# Side-chain changes in a minibinder against a bacterial O-acetyl-ADP-ribose deacetylase

The site on this bacterial O-acetyl-ADP-ribose deacetylase consists mostly of loops, in which glycines lie among aromatic, aliphatic and charged residues. A binder must therefore complement both exposed polar backbone and hydrophobic side chains. All structures and binding effects described here are computed from modelled interfaces, not measured.

Target sequence: MLEVRVADITTLEVDAIVNAANRSLLGGGGVDGAIHRAAGPQLLEECRRLGGCETGDAKATGGHALRADHVIHTVGPVWHGGDRDEPEALASCYRRSLEVARELGCRSIAFPAISTGVYGYPSGEAARVAVETVATHGSGIDVIFCCFSEGSAEHHRAALRELGWRERGSAFDPPG

Starting 80-residue minibinder: MSRAARRRARRLERRIQRVLRELQRQLREQGASQRVLREFRALVRIMNRPIRDDDDFREKINMLKEFAARNGLSFFVFYQ

This is the structural model for those sequences.
Amino acid sequence: MLEVRVADITTLEVDAIVNAANRSLLGGGGVDGAIHRAAGPQLLEECRRLGGCETGDAKATGGHALRADHVIHTVGPVWHGGDRDEPEALASCYRRSLEVARELGCRSIAFPAISTGVYGYPSGEAARVAVETVATHGSGIDVIFCCFSEGSAEHHRAALRELGWRERGSAFDPPG
Amino acid sequence: MSRAARRRARRLERRIQRVLRELQRQLREQGASQRVLREFRALVRIMNRPIRDDDDFREKINMLKEFAARNGLSFFVFYQ
Repeated sequence: MLEVRVADITTLEVDAIVNAANRSLLGGGGVDGAIHRAAGPQLLEECRRLGGCETGDAKATGGHALRADHVIHTVGPVWHGGDRDEPEALASCYRRSLEVARELGCRSIAFPAISTGVYGYPSGEAARVAVETVATHGSGIDVIFCCFSEGSAEHHRAALRELGWRERGSAFDPPG
Repeated sequence: MSRAARRRARRLERRIQRVLRELQRQLREQGASQRVLREFRALVRIMNRPIRDDDDFREKINMLKEFAARNGLSFFVFYQ
């Protein structure tokens, strides 16, 4: 099952939330900063032991003080026009996060928008990559696209409709 | 650094400048204190250093996000 919400990802009661992280994994602003603030300082301590994460990859930590059991840290591409494998790297963020979630036994996961905003990935294109990747690789896991704004949420909803998913409130049912 | 890499870096530098202009606009709207404005000017000096690669850009974005969070400025600059 897929759902699109406008919400604060740090408040979600799901098995895993995804953090749009830097390659160092040592925190920052935005979603990353909000997650670290809500999880408490032990998250950073665990992140230090991971030794960083490459663009397109994902690594897990515990959720610490978060309601989620796990945080899955992934590093999105910086947009340079689409000719430097940015779509492939972005898809890999979603795929690797789902793979990590399965390894942990997660039945639910929430994603923020990755690489949009000042990283420059056009929001509609990014939503299509996110939705297509999750539709392909997310079987058996409940997925929430947890968007910061209604504009970002609508890009995800439009992408789901393009793939024939049927909207039912905040949730979407697969085609057919 | 190759010419192509320098061109990409300059595009990222222009992105940084757009973010700085938006944060300045928000600071004016809020009537930000002189302490906050001094902090912002120091940040601008750091942001004006050349970008060499994506990691420099990511680090600058993190600093801008942290400044915005500390001062109650809108997160939309960083998600849209």

Each mutant is made from, and compared with, the reference: the best design so far, initially the starting one. Changed residues always belong to the binder.

## Mutant 1

The changes p.Phe75Ala and p.Tyr79Arg replace loop residues that both contact target Phe148; Tyr79 also hydrogen-bonds to target Val31, Thr116 and Gly117. For binding, the pair is predicted to be strongly detrimental. No reliable pose emerges, possibly because two aromatic contacts are lost together.

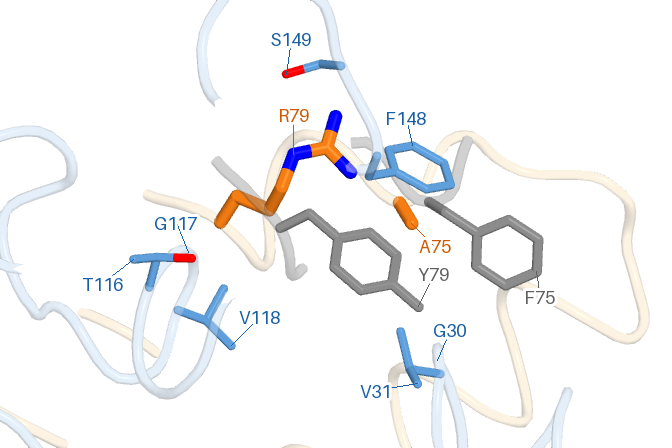
The changes p.Tyr79Arg and p.Phe75Ala are overlaid on the reference pose near target Val31 and Phe148, with old side chains gray, new ones orange and target residues blue. Only one of the repeated predictions is pictured each time, with dashes for its possible hydrogen bonds; a bond that most other predictions lack is treated as absent in the text.

## Mutant 2

Here p.Lys65Arg alters a helix 3 contact with target Gly29 and Gly30, and p.Phe78His a loop contact with target Val118. The mutant is likely to bind far less avidly than the reference. Its placement is uncertain; polar histidine may suit the valine poorly.

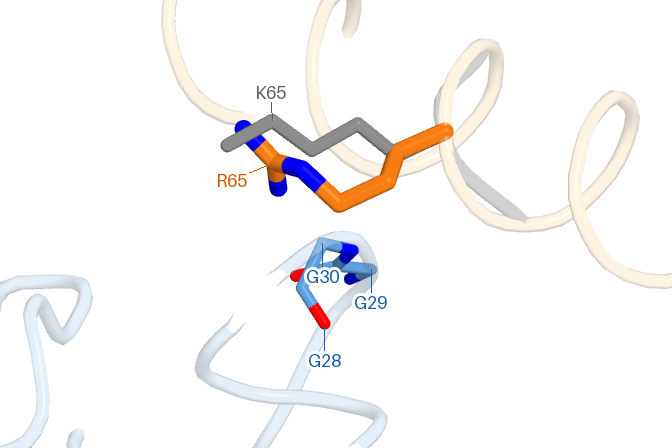
The change p.Lys65Arg is overlaid on the reference pose beside target Gly28, Gly29 and Gly30.

## Mutant 3

In helix 3, p.Asp55Gln replaces the salt-bridge partner of target Arg23, while p.Val77Gln alters a loop residue that only grazes target Val118. The mutant is predicted to bind much less strongly. It has no dependable pose, perhaps because neutral glutamine cannot preserve the ion pair.

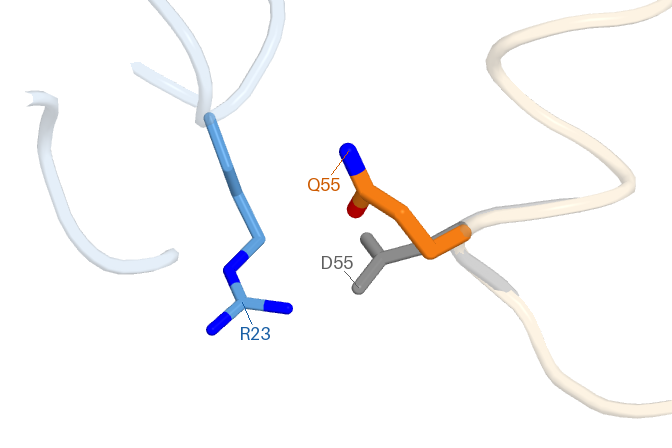
The change p.Asp55Gln is superimposed on the reference pose beside target Arg23.

## Mutant 4

The same salt-bridge position receives p.Asp55Ile, together with p.Arg58Lys. In helix 3, Arg58 hydrogen-bonds to target Thr55 and the Gly76 backbone and lies against target Val78 and Tyr119. When both are introduced, the predicted complex is far weaker. Its geometry is unresolved; plausibly, isoleucine forfeits the charge pairing and lysine cannot reproduce the branched hydrogen bonding of guanidinium.

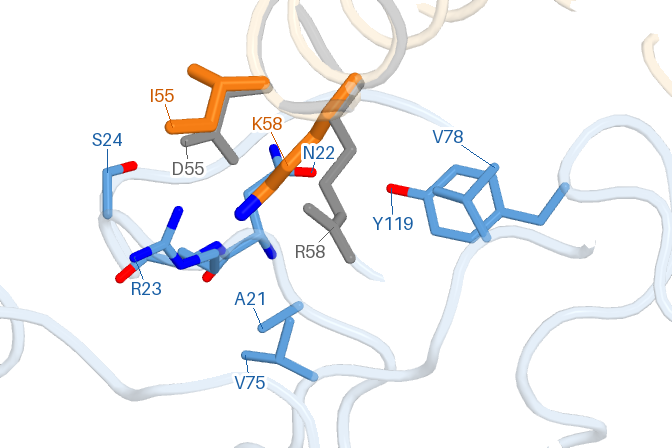
The changes p.Arg58Lys and p.Asp55Ile are overlaid on the reference pose near target Arg23, Val78 and Tyr119.

## Mutant 5

This mutant combines p.Arg15Thr, p.Arg58Ala and p.Phe78Ile. From helix 1, Arg15 hydrogen-bonds to the backbone of target Trp79 and Tyr119, while Arg58 and Phe78 help cover target Val78, Val118 and Tyr119. After these changes, the predicted affinity is much lower. No convincing pose remains, and the shorter replacements for arginine probably cannot reach the target backbone.

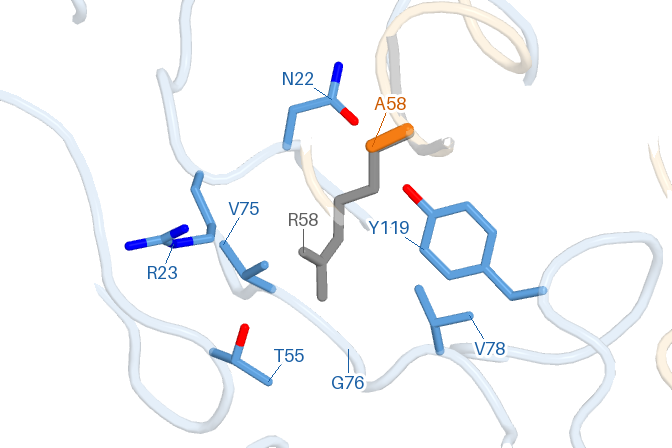
The change p.Arg58Ala is overlaid on the reference pose near target Thr55, Gly76 and Tyr119.

## Mutant 6

The changes p.Lys65Gln and p.Phe76Trp affect, respectively, the contact with target Gly29 and Gly30 and a loop contact with target Phe148. For binding, the pair is predicted to be roughly neutral. Gln65 retains target Gly29 and Trp76 retains target Phe148, although binder Phe78 and Tyr79 lose packing against target Val118 and Val31, respectively. These loop contacts appear somewhat adjustable.

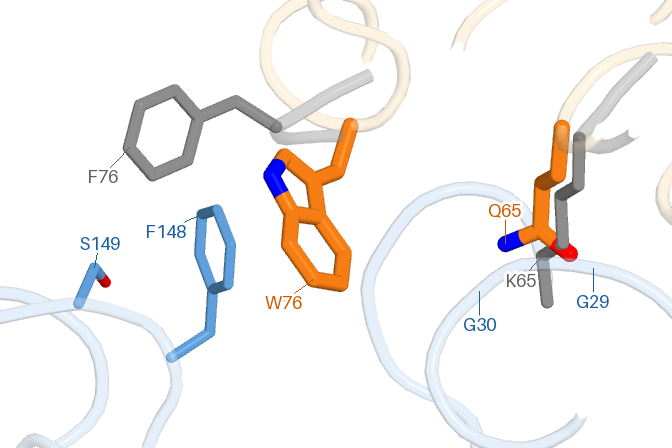
The changes p.Lys65Gln and p.Phe76Trp are shown with target Gly29, Gly30 and Phe148.

## Mutant 7

Together, p.Arg15Glu, p.Asp55Met and p.Phe76Leu replace the partners of the target's Trp79 and Tyr119 backbone, Arg23 and Phe148, respectively. The mutant is likely to bind far less avidly than the reference. It cannot be placed reliably, which may reflect glutamate's inability to donate hydrogen bonds, the missing salt bridge, or both.

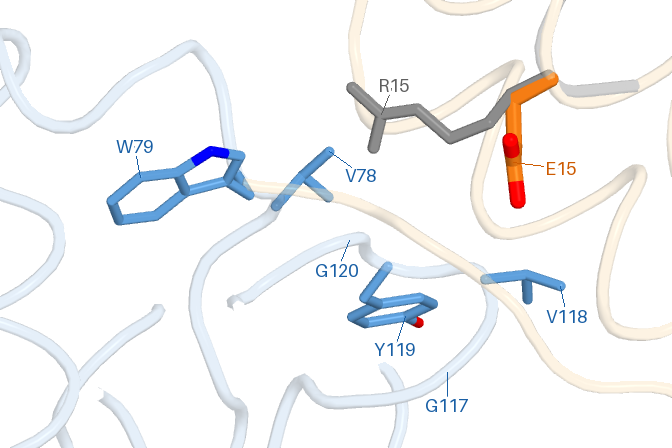
The change p.Arg15Glu is overlaid on the reference pose near target Trp79 and Tyr119.

## Mutant 8

With p.Arg15Leu and p.Phe76His, the same backbone-binding arginine and the ring against target Phe148 are exchanged. The mutant is expected to bind much less strongly. Modelling yields no trustworthy pose; leucine's lack of side-chain donors is a possible cause, though histidine may contribute.

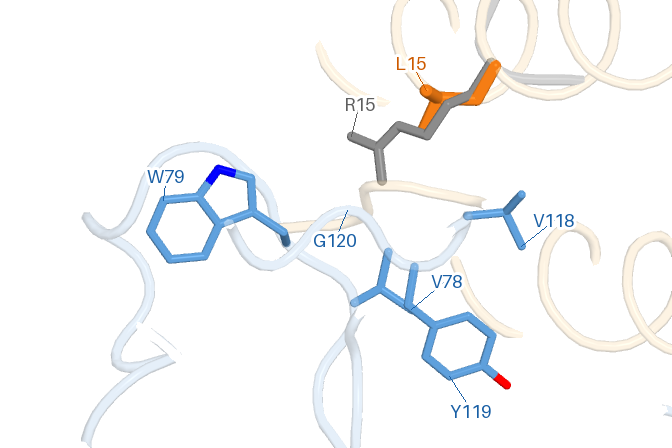
The change p.Arg15Leu is superimposed on the reference pose near target Trp79 and Tyr119.

## Mutant 9

In helix 3, p.Lys65Met and p.Glu66Arg alter neighbours lying along the target's Gly28 to Gly30 stretch. When both are introduced, the predicted complex is tighter, and this mutant becomes the reference. Met65 rests on target Gly29, Arg66 only brushes target Gly28, and binder Val19 loses its contact with target Val118. The contacts do not explain the gain.

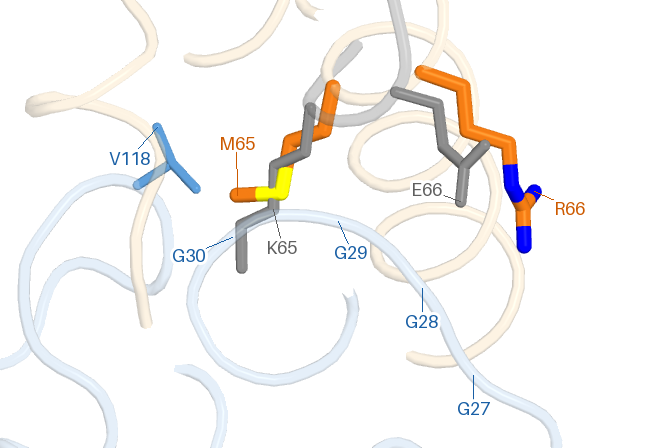
The changes p.Lys65Met and p.Glu66Arg are shown along target Gly27 to Gly30.

## Mutant 10

In helix 1, p.Arg8Ala shortens a residue touching target His80 and the like-charged Arg84, while p.Tyr79Phe removes the hydroxyl from a ring against target Phe148. After these changes, the predicted affinity is lower. Ala8 scarcely reaches either partner, and Phe79 shifts to target Gly117 and Val118. Lost packing may outweigh any relief of charge repulsion.

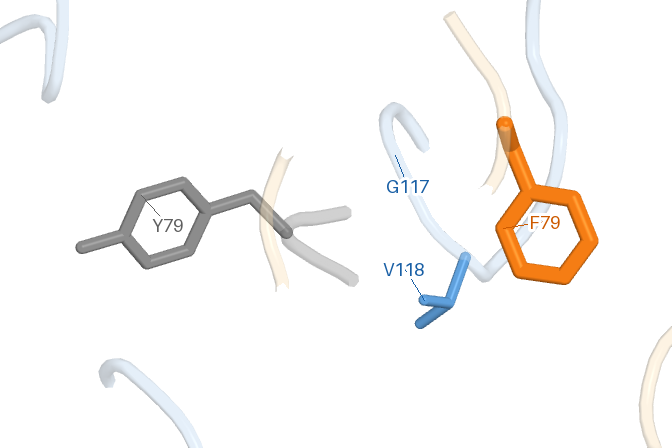
The change p.Tyr79Phe is shown near target Gly117 and Val118, with the reference binder overlaid on the new pose.

## Mutant 11

In helix 3, p.Asp54Leu replaces a residue that contacts target Val78 and hydrogen-bonds to target His80; p.Phe78Tyr modifies the ring against target Val118. For binding, the pair is predicted to be severely detrimental. No pose is well defined, possibly because leucine cannot hydrogen-bond to the histidine.

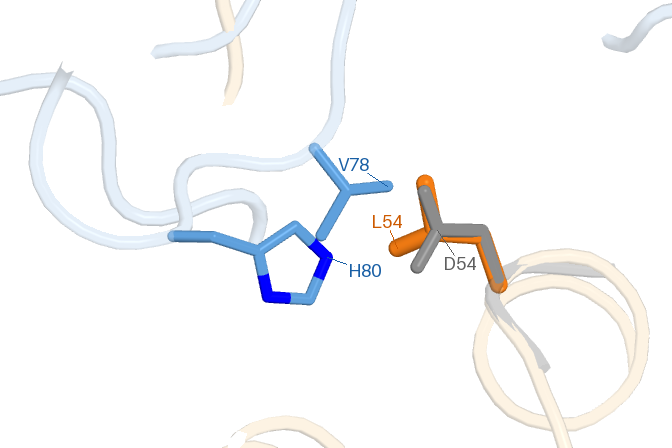
The change p.Asp54Leu is overlaid on the reference pose beside target Val78 and His80.

## Mutant 12

This mutant carries p.Leu12Val, p.Arg58Asn and p.Phe75Tyr. Leu12 in helix 1 touches target His80, Arg58 bonds to target Thr55 and Gly76, and Phe75 now lacks a steady partner. The mutant is likely to bind far less avidly than the reference. Val12 barely reaches the target, Asn58 bonds to target Tyr119 instead, and Tyr75 meets target Arg37. Binder Asp54 and Asp55 also lose packing, suggesting a disruption that new hydrogen bonds elsewhere cannot offset.

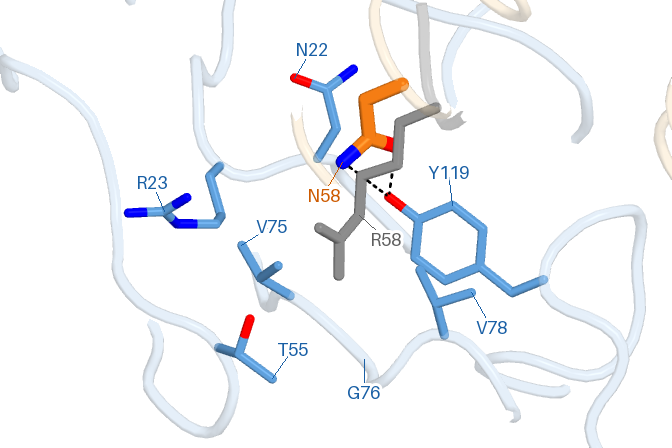
The change p.Arg58Asn is shown with target Thr55, Gly76 and Tyr119.

## Mutant 13

In helix 3, p.Asn62Asp alters a residue that hydrogen-bonds to target Asn22 and touches target Gly28; p.Phe76Asp replaces the ring on target Phe148. The mutant is predicted to bind more strongly and becomes the reference. Asp62 keeps only the glycine contact, and Asp76 hardly meets target Phe148. The contacts leave the gain unexplained, although the added acids may usefully temper the binder's positive charge.

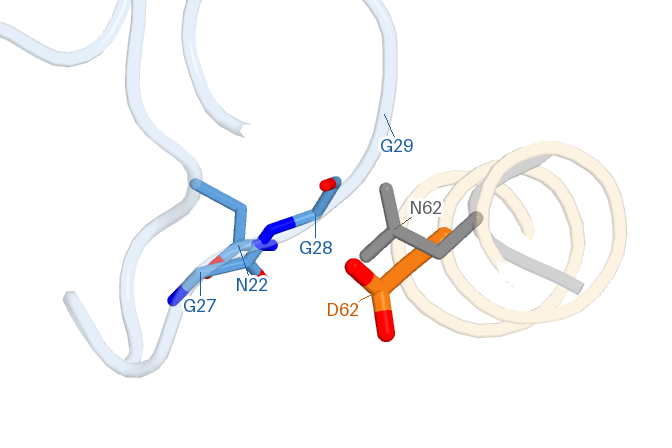
The change p.Asn62Asp is shown with target Asn22 and Gly28.

## Mutant 14

Here p.Asp54Leu, at the contact with target Val78 and His80, accompanies p.Arg66Thr, whose arginine merely skims target Gly27 and Gly28. When both are introduced, the predicted complex is far weaker. Neither mutant containing Leu54 has a reliable pose, which implicates the loss of the aspartate without isolating it.

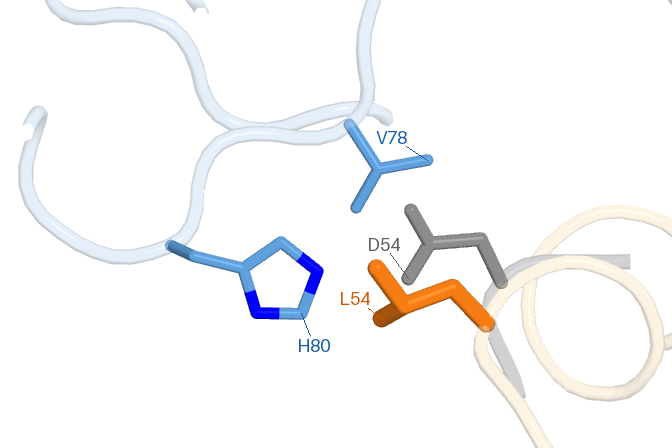
The change p.Asp54Leu is shown with target Val78 and His80.

## Mutant 15

The changes are p.Asp55Glu, p.Met65His and p.Tyr79Met. Asp55 pairs with target Arg23, Met65 touches target Gly29, and Tyr79 now lies on target Thr116 and Gly117. After these changes, the predicted affinity is lower. The salt bridge and Gly29 contact persist, and Met79 meets target Gly117 and Phe148, so no clear cause is apparent.

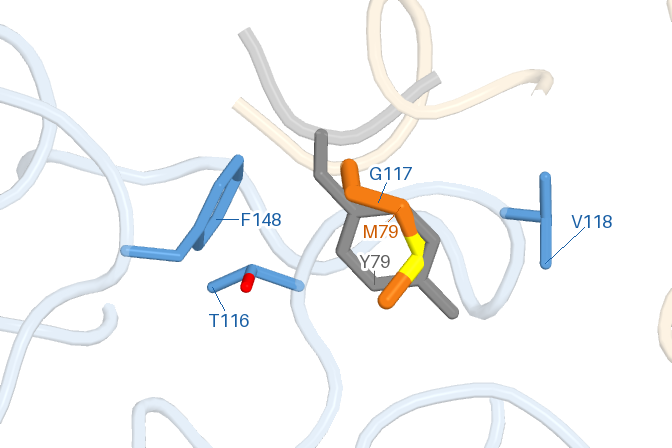
The change p.Tyr79Met is shown with target Thr116, Gly117 and Phe148.

## Mutant 16

This mutant joins p.Arg15Tyr, p.Phe57Glu and p.Tyr79Leu. Arg15 bonds to the target backbone, Phe57 in helix 3 covers target Val78, Val118 and Tyr119, and Tyr79 touches target Thr116 and Gly117. For binding, the set is predicted to be strongly detrimental. No credible pose results; burying a carboxylate in a hydrophobic patch is probably costly, as is losing the arginine.

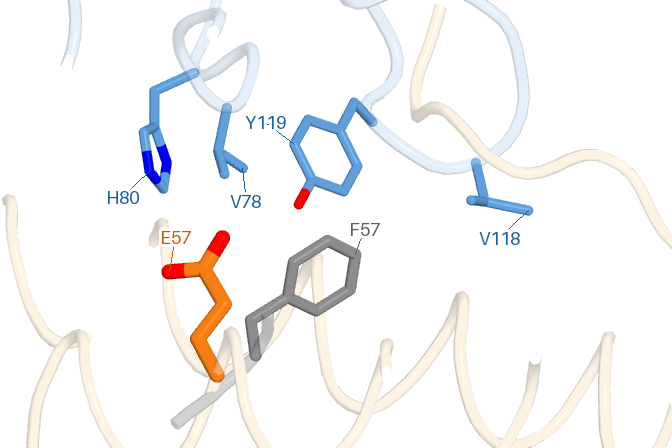
The change p.Phe57Glu is overlaid on the reference pose among target Val78, Val118 and Tyr119.

## Mutant 17

Helix 3 receives p.Ile61Leu, p.Met65Leu and p.Ala69Tyr. Ile61 touches target Val118, Met65 touches target Gly29, and Ala69 has no consistent partner. The mutant is likely to bind far less avidly than the reference. Both leucines keep those contacts, Leu61 gains target Tyr119 as binder Phe57 loses it, and Tyr69 reaches target Arg37. The altered shapes may disturb how the helix sits.

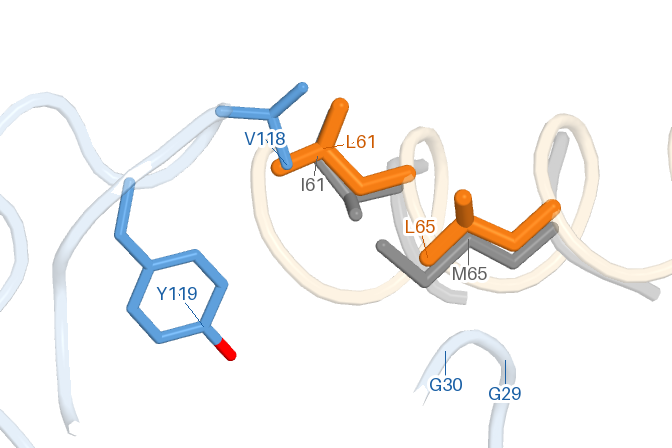
The changes p.Met65Leu and p.Ile61Leu are shown with target Gly29, Val118 and Tyr119.

## Mutant 18

The changes are p.Lys60Arg, p.Met65Gln and p.Phe75Ser. Lys60 in helix 3 makes no lasting target contact, Met65 rests on target Gly29, and Phe75 now touches target Val118. The mutant is predicted to bind more strongly and becomes the reference. Neither Arg60 nor Ser75 engages the target steadily, whereas Gln65 keeps its packing and hydrogen-bonds to the backbone of target Gly30. That bond may contribute, since it is absent from the roughly neutral mutant 6, which also carries Gln65.

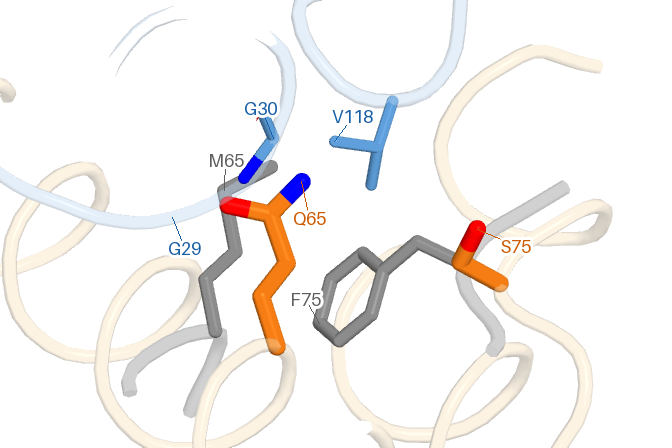
The changes p.Met65Gln and p.Phe75Ser are shown with target Gly29, Gly30 and Val118.

## What the predictions favor

Mutant 18 is the best design overall and is predicted to bind far better than the start. Relative to that sequence, it carries p.Lys60Arg, p.Asn62Asp, p.Lys65Gln, p.Glu66Arg, p.Phe75Ser and p.Phe76Asp.

Final sequence: MSRAARRRARRLERRIQRVLRELQRQLREQGASQRVLREFRALVRIMNRPIRDDDDFRERIDMLQRFAARNGLSSDVFYQ

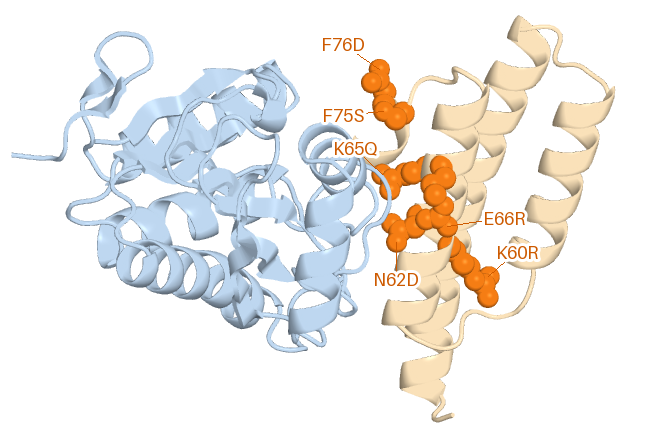
The final complex is shown with the target pale blue, the binder pale orange and side chains differing from the start as orange spheres.

Because no change is tested alone, preferences at single positions are inferences. The predictions favor arginines at binder positions 15 and 58 to donate hydrogen bonds to the target backbone, and aspartates at 54 and 55 to meet target His80 and Arg23. Binder Phe57 and Ile61 supply hydrophobic cover for the target's Val78, Val118 and Tyr119 patch, while binder Arg8 and Leu12 flank target His80.

Along the target's glycine stretch, the favored design uses polar side chains: binder Asp62 ultimately bonds to target Asn22 and the Gly29 backbone, and binder Gln65 to the Gly30 backbone. In the binder's loop, the predictions favor retaining Phe78 and Tyr79, whereas positions 75 and 76 accept small polar residues.

They disfavor replacing the backbone-binding arginines, neutralizing the acids at 54 and 55, or placing charge in the hydrophobic patch. Added contacts alone are a poor guide: both mutants that reach target Arg37 with a tyrosine are predicted to bind far more weakly.